# A minibinder against a Uma2 family endonuclease

The target was a Uma2 family endonuclease from Cyanophyceae, possibly a single domain of the full protein.

Target sequence: MTAATKKLTFAEYLQYDDGSDTQYELVDGELIAMSLGTGKHGGISKFLERTFDDESAKIGRDWTAQKFSVGIRSPRKGRWDTSRVPDVVVLPTQQWEALSNREAVIELNEPPPILVVEVVSESTQTTDYRSKRSEYAVLEIPEYWIVDPSPLLSLSGYSK

The starting design was a minibinder of 83 residues: RRLRRLRFNIIAFVGGRELHAPVDVELDEETGRPVAAEIEIPEDPRRDDARLRVRVERDRGRRVESEGYVPVPDSLRALLALR

Modelled complex:
Amino acid sequence: MTAATKKLTFAEYLQYDDGSDTQYELVDGELIAMSLGTGKHGGISKFLERTFDDESAKIGRDWTAQKFSVGIRSPRKGRWDTSRVPDVVVLPTQQWEALSNREAVIELNEPPPILVVEVVSESTQTTDYRSKRSEYAVLEIPEYWIVDPSPLLSLSGYSK
Amino acid sequence: RRLRRLRFNIIAFVGGRELHAPVDVELDEETGRPVAAEIEIPEDPRRDDARLRVRVERDRGRRVESEGYVPVPDSLRALLALR
């Protein structure tokens, strides 16, 4: 039985295997199990994945969109024990293929992805995802989307 | 024929800018392809530019409605190419 409250280094996270098919993020040294989300969340993620692949092909870019598949190592607090797995990541196909024979995590000294997308769950507000903007900006990720499946009237919600 | 509707708001951070784009798209449930879409990109609040709005007629070409143009990031342009 593994003690779930013990923090993991990034190296320990990469080797973590509890025998399940569960995928984990590492957040400040803690394993966070990734959930499937709602059908609406999954539907939006799938739509974006397909749309980005279709557009990349149209404009002659060799990019790929990967849903729930690419980790991004991020120094958030102190000793950099964070590895996020965004809902959708767009990156060059060659970079994705280079990850295919190892843990699919983009390390701190590797090129950033082109686009990171986070789809908000019903239990989470967009303000939680705005704090992730700072992490991704430090990594020089050029474009970050927060996608909210429960839109309010955007004009009335704009104030400030 | 069965349709699935997706409605969501995009908050995009790109080039030091924050852009908001509500999206309302209908997909053919069998193929997963869009049959109608509306995307609204509001004016940059620091500039007095108009928004770009795209509409797609069902099973036909794209109709574009706009009063002006703002720079649109390549990622949002992908959504504008829906059919």
């Amino acid at each position: 039985m593994t003690a779930a409250t013990k923090k993991l280094t990034f190296a320990e996270y990469l080797q973590y295997d509890d025998g399940s098919d569960t995928q984990y993020e590492l957040v400040d040294g803690e394993l966070i199990a990734m959930s499937l989300g709602t059908g609406k969340h999954g539907g939006i993620s799938k739509f974006l994945e397909r749309t980005f692949d279709d557009e990349s092909a149209k404009i002659g870019r060799d990019w790929t969109a990967q849903k729930f598949s690419v980790g991004i190592r991020s120094p958030r607090k102190g000793r950099w024990d964070t590895s996020r797995v965004p809902d959708v990541v767009v990156l060059p196909t060659q970079q994705w293929e280079a990850l295919s024979n190892r843990e699919a995590v983009i390390e701190l000294n590797e090129p950033p992805p082109i686009l990171v997308v986070e789809v908000v769950s019903e239990s989470t507000q967009t303000t939680d995802y705005r704090s992730k903007r700072s992490e991704y900006a430090v990594l020089e990720i050029p474009e970050y989307w927060i996608v909210d499946p429960s839109p309010l009237l955007s004009l009335s919600g704009y104030s400030k | 024929r069965r349709l699935r509707r997706l409605r969501f708001n995009i908050i995009a951070f790109v080039g030091g800018r924050e852009l908001h784009a509500p999206v309302d798209v209908e997909l053919d449930e069998e193929t997963g392809r869009p049959v109608a879409a509306e995307i609204e990109i509001p004016e940059d609040p620091r500039r007095d530019d108009a928004r770009l709005r795209v509409r797609v007629e069902r099973d036909r070409g794209r109709r574009v409605e706009s009063e002006g143009y703002v720079p649109v990031p390549d990622s949002l342009r992908a959504l504008l190419a829906l059919r």

In the model, the binder's first strand paired with a strand of the target, with backbone hydrogen bonds from binder Asn9, Ile11 and Phe13 to target Asp148, Ile146 and Tyr144, respectively. Earlier in that strand, Leu6 and Phe8 lay against Ile44 and Phe47 of a target helix. Val25 and Leu27, from the binder's second strand, also met target Phe47. The binder's helix brought Ser75, Leu76 and Leu79 up to target Trp145, which binder Ile10 and Ala12 touched as well.

All structures and mutational effects described here came from computation, and none from experiment. Each variant was compared with the reference, the best design up to that point, which at first was the starting design.

## Tryptophan in place of Thr31

Tryptophan in place of Thr31, in a binder loop, was predicted to be tolerated. The threonine had used its backbone to form a hydrogen bond with target Arg50. The tryptophan instead rested against target Lys46 and Arg50, whose long side chains can accommodate an aromatic ring. One kind of contact apparently made up for the other, and the mutation was not kept.

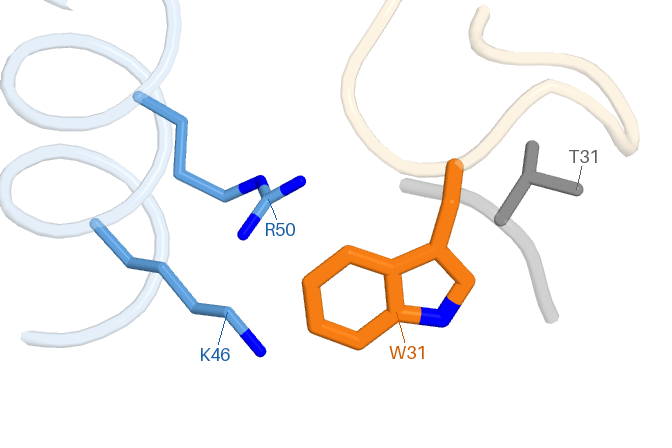
Tryptophan in place of Thr31 near target Lys46 and Arg50, with the old side chain in gray, the new one in orange and target residues in blue. Each close-up shows one of several predicted models, with close polar atoms joined by dashes; only those that persist from model to model count as bonds in the text.

## Arginine in place of Phe13

With arginine in place of Phe13, in the first strand, predicted binding was weaker. The phenyl ring had lain against target Arg133, Tyr144 and Ile146. Arginine preserved the backbone hydrogen bond to Tyr144, but of that packing it kept only the contact with Arg133, bringing positive charges together. A salt bridge from binder Glu18 to target Arg130 also disappeared. Repulsion and the loss of nonpolar contact were the likely causes, and Phe13 stayed.

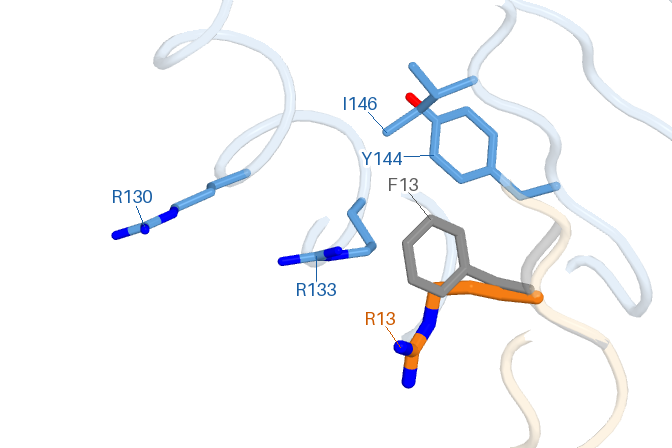
Arginine in place of Phe13, with target Arg130, Arg133, Tyr144 and Ile146.

## Valine in place of Ile11

Valine in place of Ile11 left predicted affinity about the same. This first-strand position held target Ile146 through a backbone hydrogen bond, which survived the change, as might be expected of residues that both favor strands. The valine also touched target Leu155, while binder Glu18 lost its salt bridge. The reference retained isoleucine.

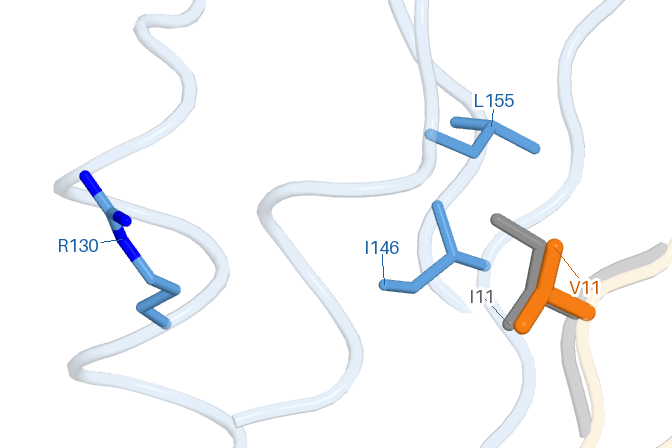
Valine in place of Ile11, with target Arg130, Ile146 and Leu155.

## Serine in place of Asn9

A variant with serine in place of Asn9 was neither superior nor inferior by the score. Serine maintained the strand pairing with target Asp148 and added a contact with target Pro151. Because the hydrogen bond ran between backbones, the asparagine amide was probably dispensable. The mutation was not carried forward.

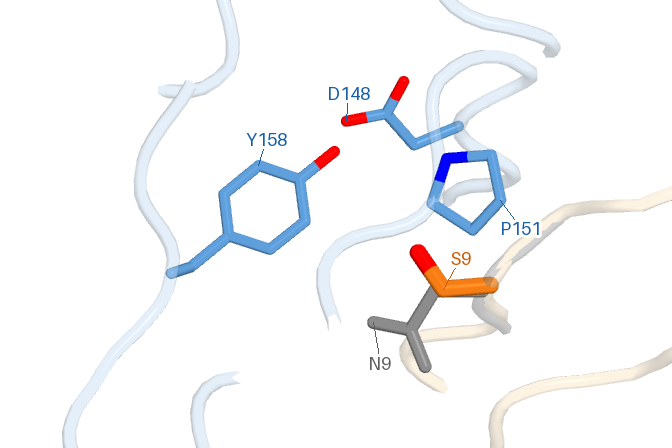
Serine in place of Asn9, with target Asp148, Pro151 and Tyr158.

## Valine in place of Leu79

In the binder's helix, valine in place of Leu79 was predicted to be tolerated. Leucine had reached target Phe47, Thr51 and Trp145. The shorter valine gave up Thr51 but still met the aromatic rings, which suggested that a smaller nonpolar group could do the same work. The reference was unchanged.

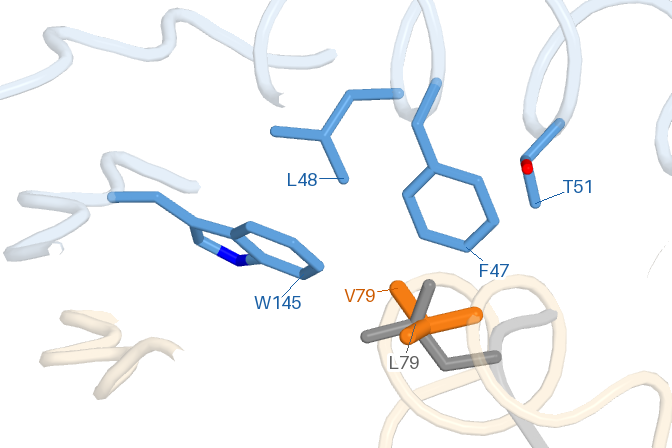
Valine in place of Leu79, with target Phe47, Leu48, Thr51 and Trp145.

## Glycine in place of Ala78

Predicted binding held steady with glycine in place of Ala78. The alanine, on the binder's helix, had leaned on target Glu55, whereas glycine only grazed target Thr51 and Glu55. Elsewhere, binder Arg4 gained a hydrogen bond to the backbone of target Gly39. The methyl group seemed to contribute little, but its removal brought no gain and alanine remained.

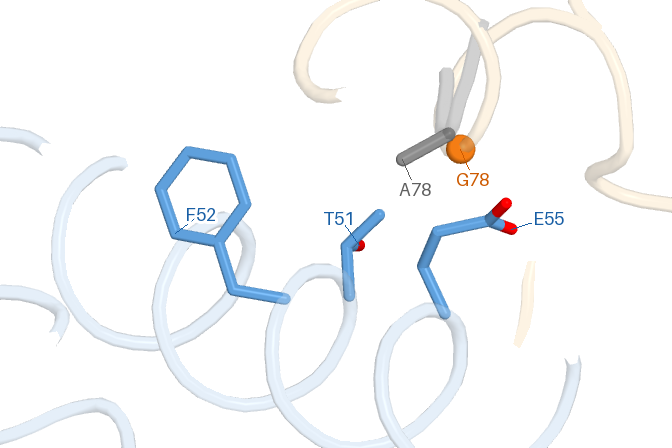
Glycine in place of Ala78, with target Thr51, Phe52 and Glu55.

## Leucine in place of Phe8

Leucine in place of Phe8 was predicted to destabilize the complex severely. From the first strand, the phenylalanine had bridged Ile44 and Phe47 on the target helix and Val147 on the target strand. The variant could not be placed reliably on the target, so its contacts were unknown. Since leucine is also hydrophobic, the size and flat face of the ring were probably what mattered. Phe8 was retained.

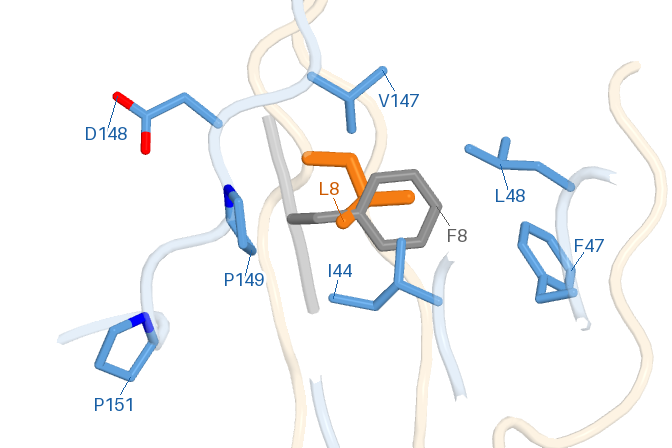
Leucine in place of Phe8, with target residues including Ile44, Phe47 and Val147.

## Arginine in place of Leu6

Predicted affinity fell sharply with arginine in place of Leu6. The leucine had sat on the same face of the first strand as Phe8, covering target Ile44 and Phe47. No dependable model of the new complex emerged. A plausible explanation was the cost of pressing a charged, strongly hydrated group against a nonpolar surface, and the mutation was discarded.

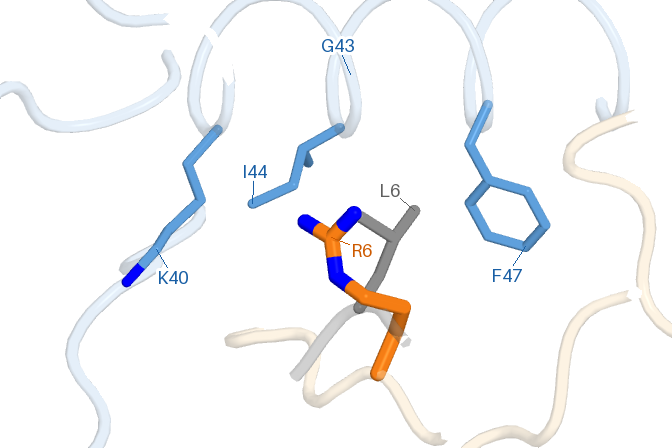
Arginine in place of Leu6, with the variant superimposed on the earlier design's pose beside target Lys40, Gly43, Ile44 and Phe47.

## Tyrosine in place of Ser75

Tyrosine in place of Ser75, in the helix, made little difference to predicted binding. Serine had formed a hydrogen bond with target Glu143 and touched target Trp145, whereas the much larger tyrosine merely brushed target Thr51. The binder shifted, so that its Ala78 left target Glu55 and its Leu79 left target Phe47, while its Arg77 met target Ile59. The helix appeared able to settle in more than one way. Serine stayed in the reference.

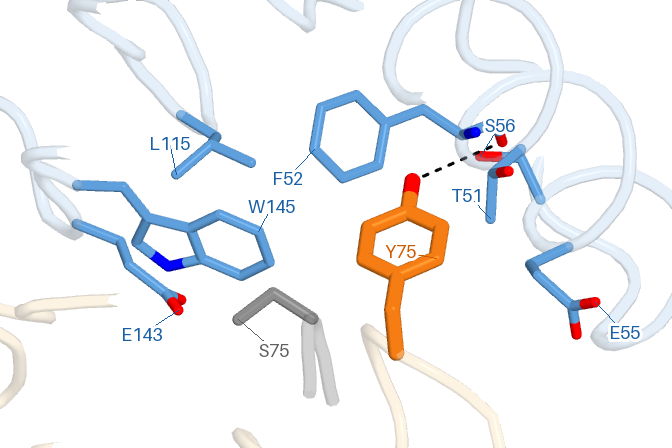
Tyrosine in place of Ser75, with target residues including Thr51, Glu55, Glu143 and Trp145.

## Lysine in place of Ala78

Lysine in place of Ala78 was predicted to be tolerated. Like alanine, it lay against target Glu55, but no salt bridge formed despite the opposite charges. Together with the glycine variant, this suggested that the helix position was fairly indifferent to side-chain size. The lysine was not adopted.

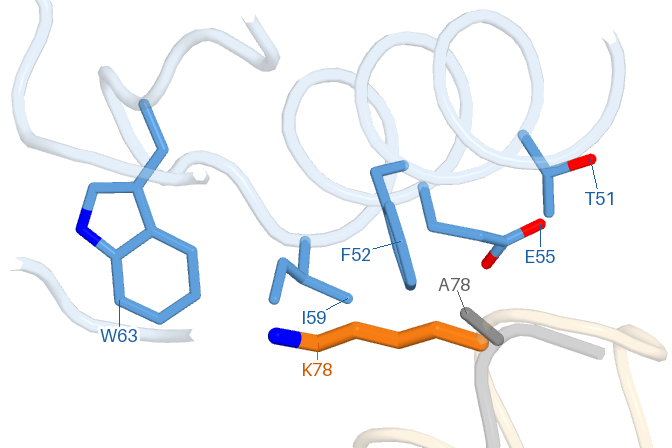
Lysine in place of Ala78, with target Thr51, Phe52, Glu55, Ile59 and Trp63.

## Serine in place of Leu76

With serine in place of Leu76, the design was about level with the reference by the score. The leucine had pressed on target Trp145, while serine made only glancing contact with target Trp63, Ile114 and Glu143. The binder moved, and its helix residues Ser75, Ala78 and Leu79 all lost some packing. The contacts did not explain why this cost so little. Leu76 remained.

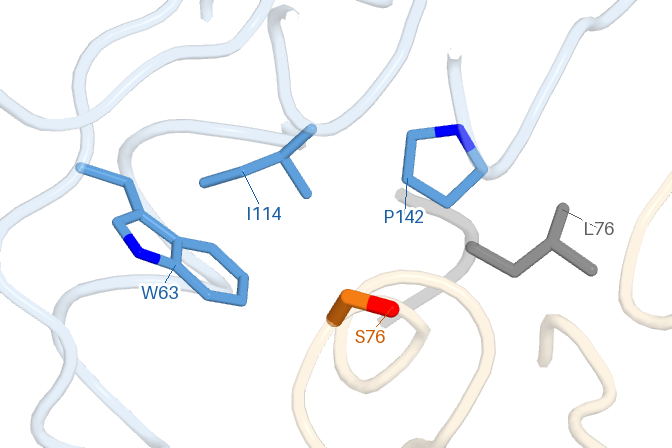
Serine in place of Leu76, with the old binder superimposed on the new pose beside target Trp63, Ile114 and Pro142.

## Isoleucine in place of Phe8

Isoleucine in place of Phe8 was predicted to be highly damaging. As with leucine, the computation found no trustworthy arrangement of the complex. Neither aliphatic residue could stand in for the ring, which strengthened the inference that spanning target Ile44, Phe47 and Val147 took a particular reach and shape as well as hydrophobicity. The reference kept its phenylalanine.

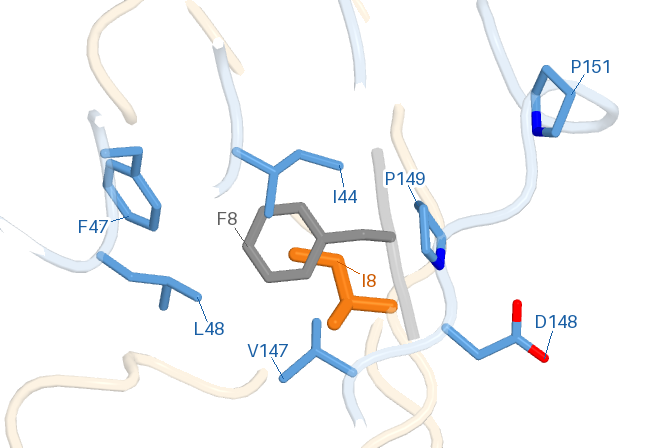
Isoleucine in place of Phe8, with target residues including Ile44, Phe47, Leu48 and Val147.

## Valine in place of Glu29

Predicted affinity was essentially unchanged by valine in place of Glu29. Neither residue made a lasting contact with the target from this binder loop, so the exchange of a charged group for a nonpolar one presumably went unfelt at the interface. It was not carried forward.

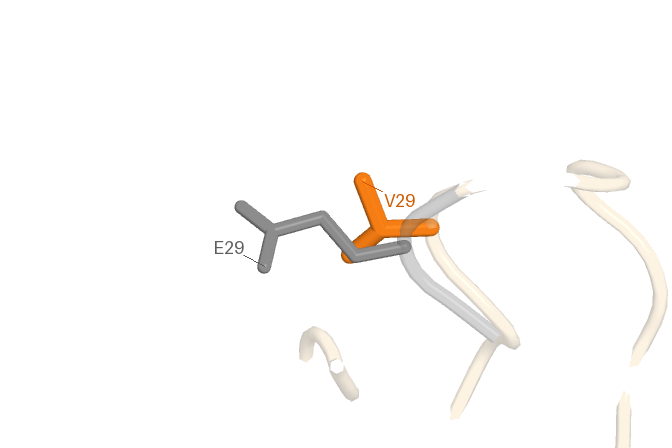
Valine in place of Glu29, with no target residue near enough to be drawn.

## Alanine in place of Glu26

Alanine in place of Glu26, in the second strand, was predicted to be neutral. Side chains alternate between the faces of a strand, and although binder Val25 and Leu27 met target Phe47, the residue between them had no persistent target contact before or after. Binder Arg83 came near the similarly charged target Lys58 without evident penalty. The starting design remained the reference.

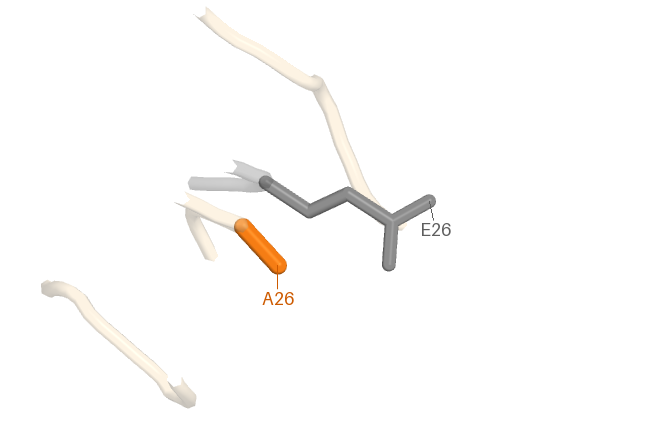
Alanine in place of Glu26, with no target residue within drawing range.

## Valine in place of Ile10

Valine in place of Ile10, in the first strand, was predicted to be advantageous. Both side chains lay against target Trp145, and the changes in contact appeared elsewhere. Binder Pro22 met target Leu152, and binder Arg83 settled against target Asp54 and formed a salt bridge with target Glu55. The bridge from binder Glu18 to target Arg130 was lost. The slightly smaller side chain may have let the binder seat itself better, although the local contacts did not establish this. The variant became the reference.

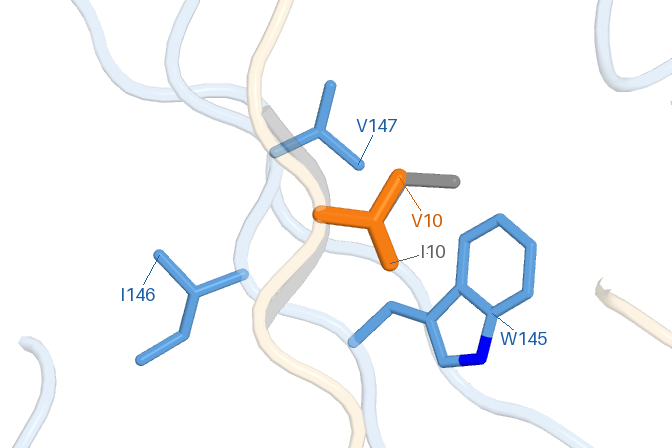
Valine in place of Ile10, with target Trp145, Ile146 and Val147.

## Arginine in place of Pro22

When arginine in place of Pro22 was added to the Val10 reference, predicted binding was stronger. The proline, in the second strand, had touched target Leu152, and the arginine lay against target Leu153 instead. Binder Asn9 also reached Leu153, and binder Arg33 came against target Arg50. Arginine offers a long aliphatic stem and, unlike proline, a backbone amide hydrogen suited to a strand. Either might have helped, whereas its charge had no evident partner on the target. The mutation was kept.

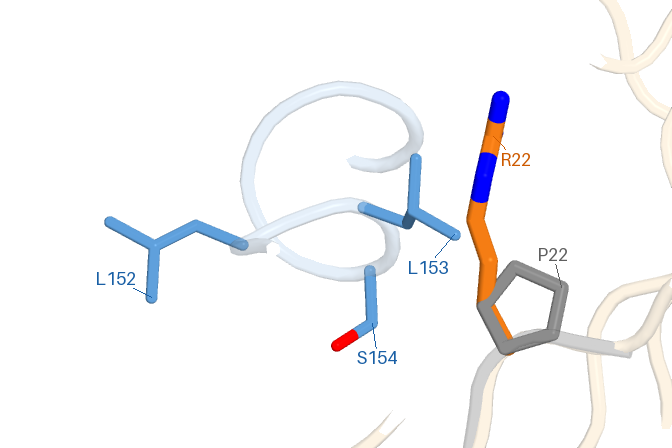
Arginine in place of Pro22, with target Leu152, Leu153 and Ser154.

## The final design

The best design carried valine in place of Ile10 and arginine in place of Pro22. It was far superior to the starting design by the score, and its interface was modelled with confidence.

Final sequence: RRLRRLRFNVIAFVGGRELHARVDVELDEETGRPVAAEIEIPEDPRRDDARLRVRVERDRGRRVESEGYVPVPDSLRALLALR

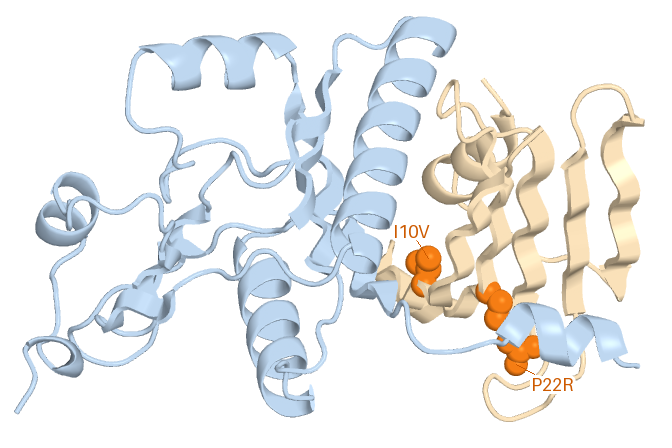
The whole final complex, with the target in pale blue, the binder in pale orange and the side chains that differ from the start as orange spheres.

## What this target wants from a binder

The predictions favored a binder strand paired with target Tyr144, Ile146 and Asp148, with nonpolar side chains covering the neighboring surface. Binder positions 6, 8 and 13 appeared to carry the interface: leucine against target Ile44 and Phe47, phenylalanine between those residues and Val147, and another phenylalanine against target Arg133, Tyr144 and Ile146. The changes to avoid were a smaller aliphatic residue at position 8 and arginine at position 6 or 13.

Predicted affinity rose with a compact valine at binder position 10, beside target Trp145, and then with arginine at position 22, beside target Leu153. Positions 9 and 11, which paired through the backbone, accepted conservative changes. The salt bridge from binder Glu18 seemed unnecessary, since the final design lacked it. Single mutations at helix positions 75, 76, 78 and 79, and at positions 26, 29 and 31, were tolerated without predicted benefit, so the predictions left the most freedom there and the least at the strand's hydrophobic anchors.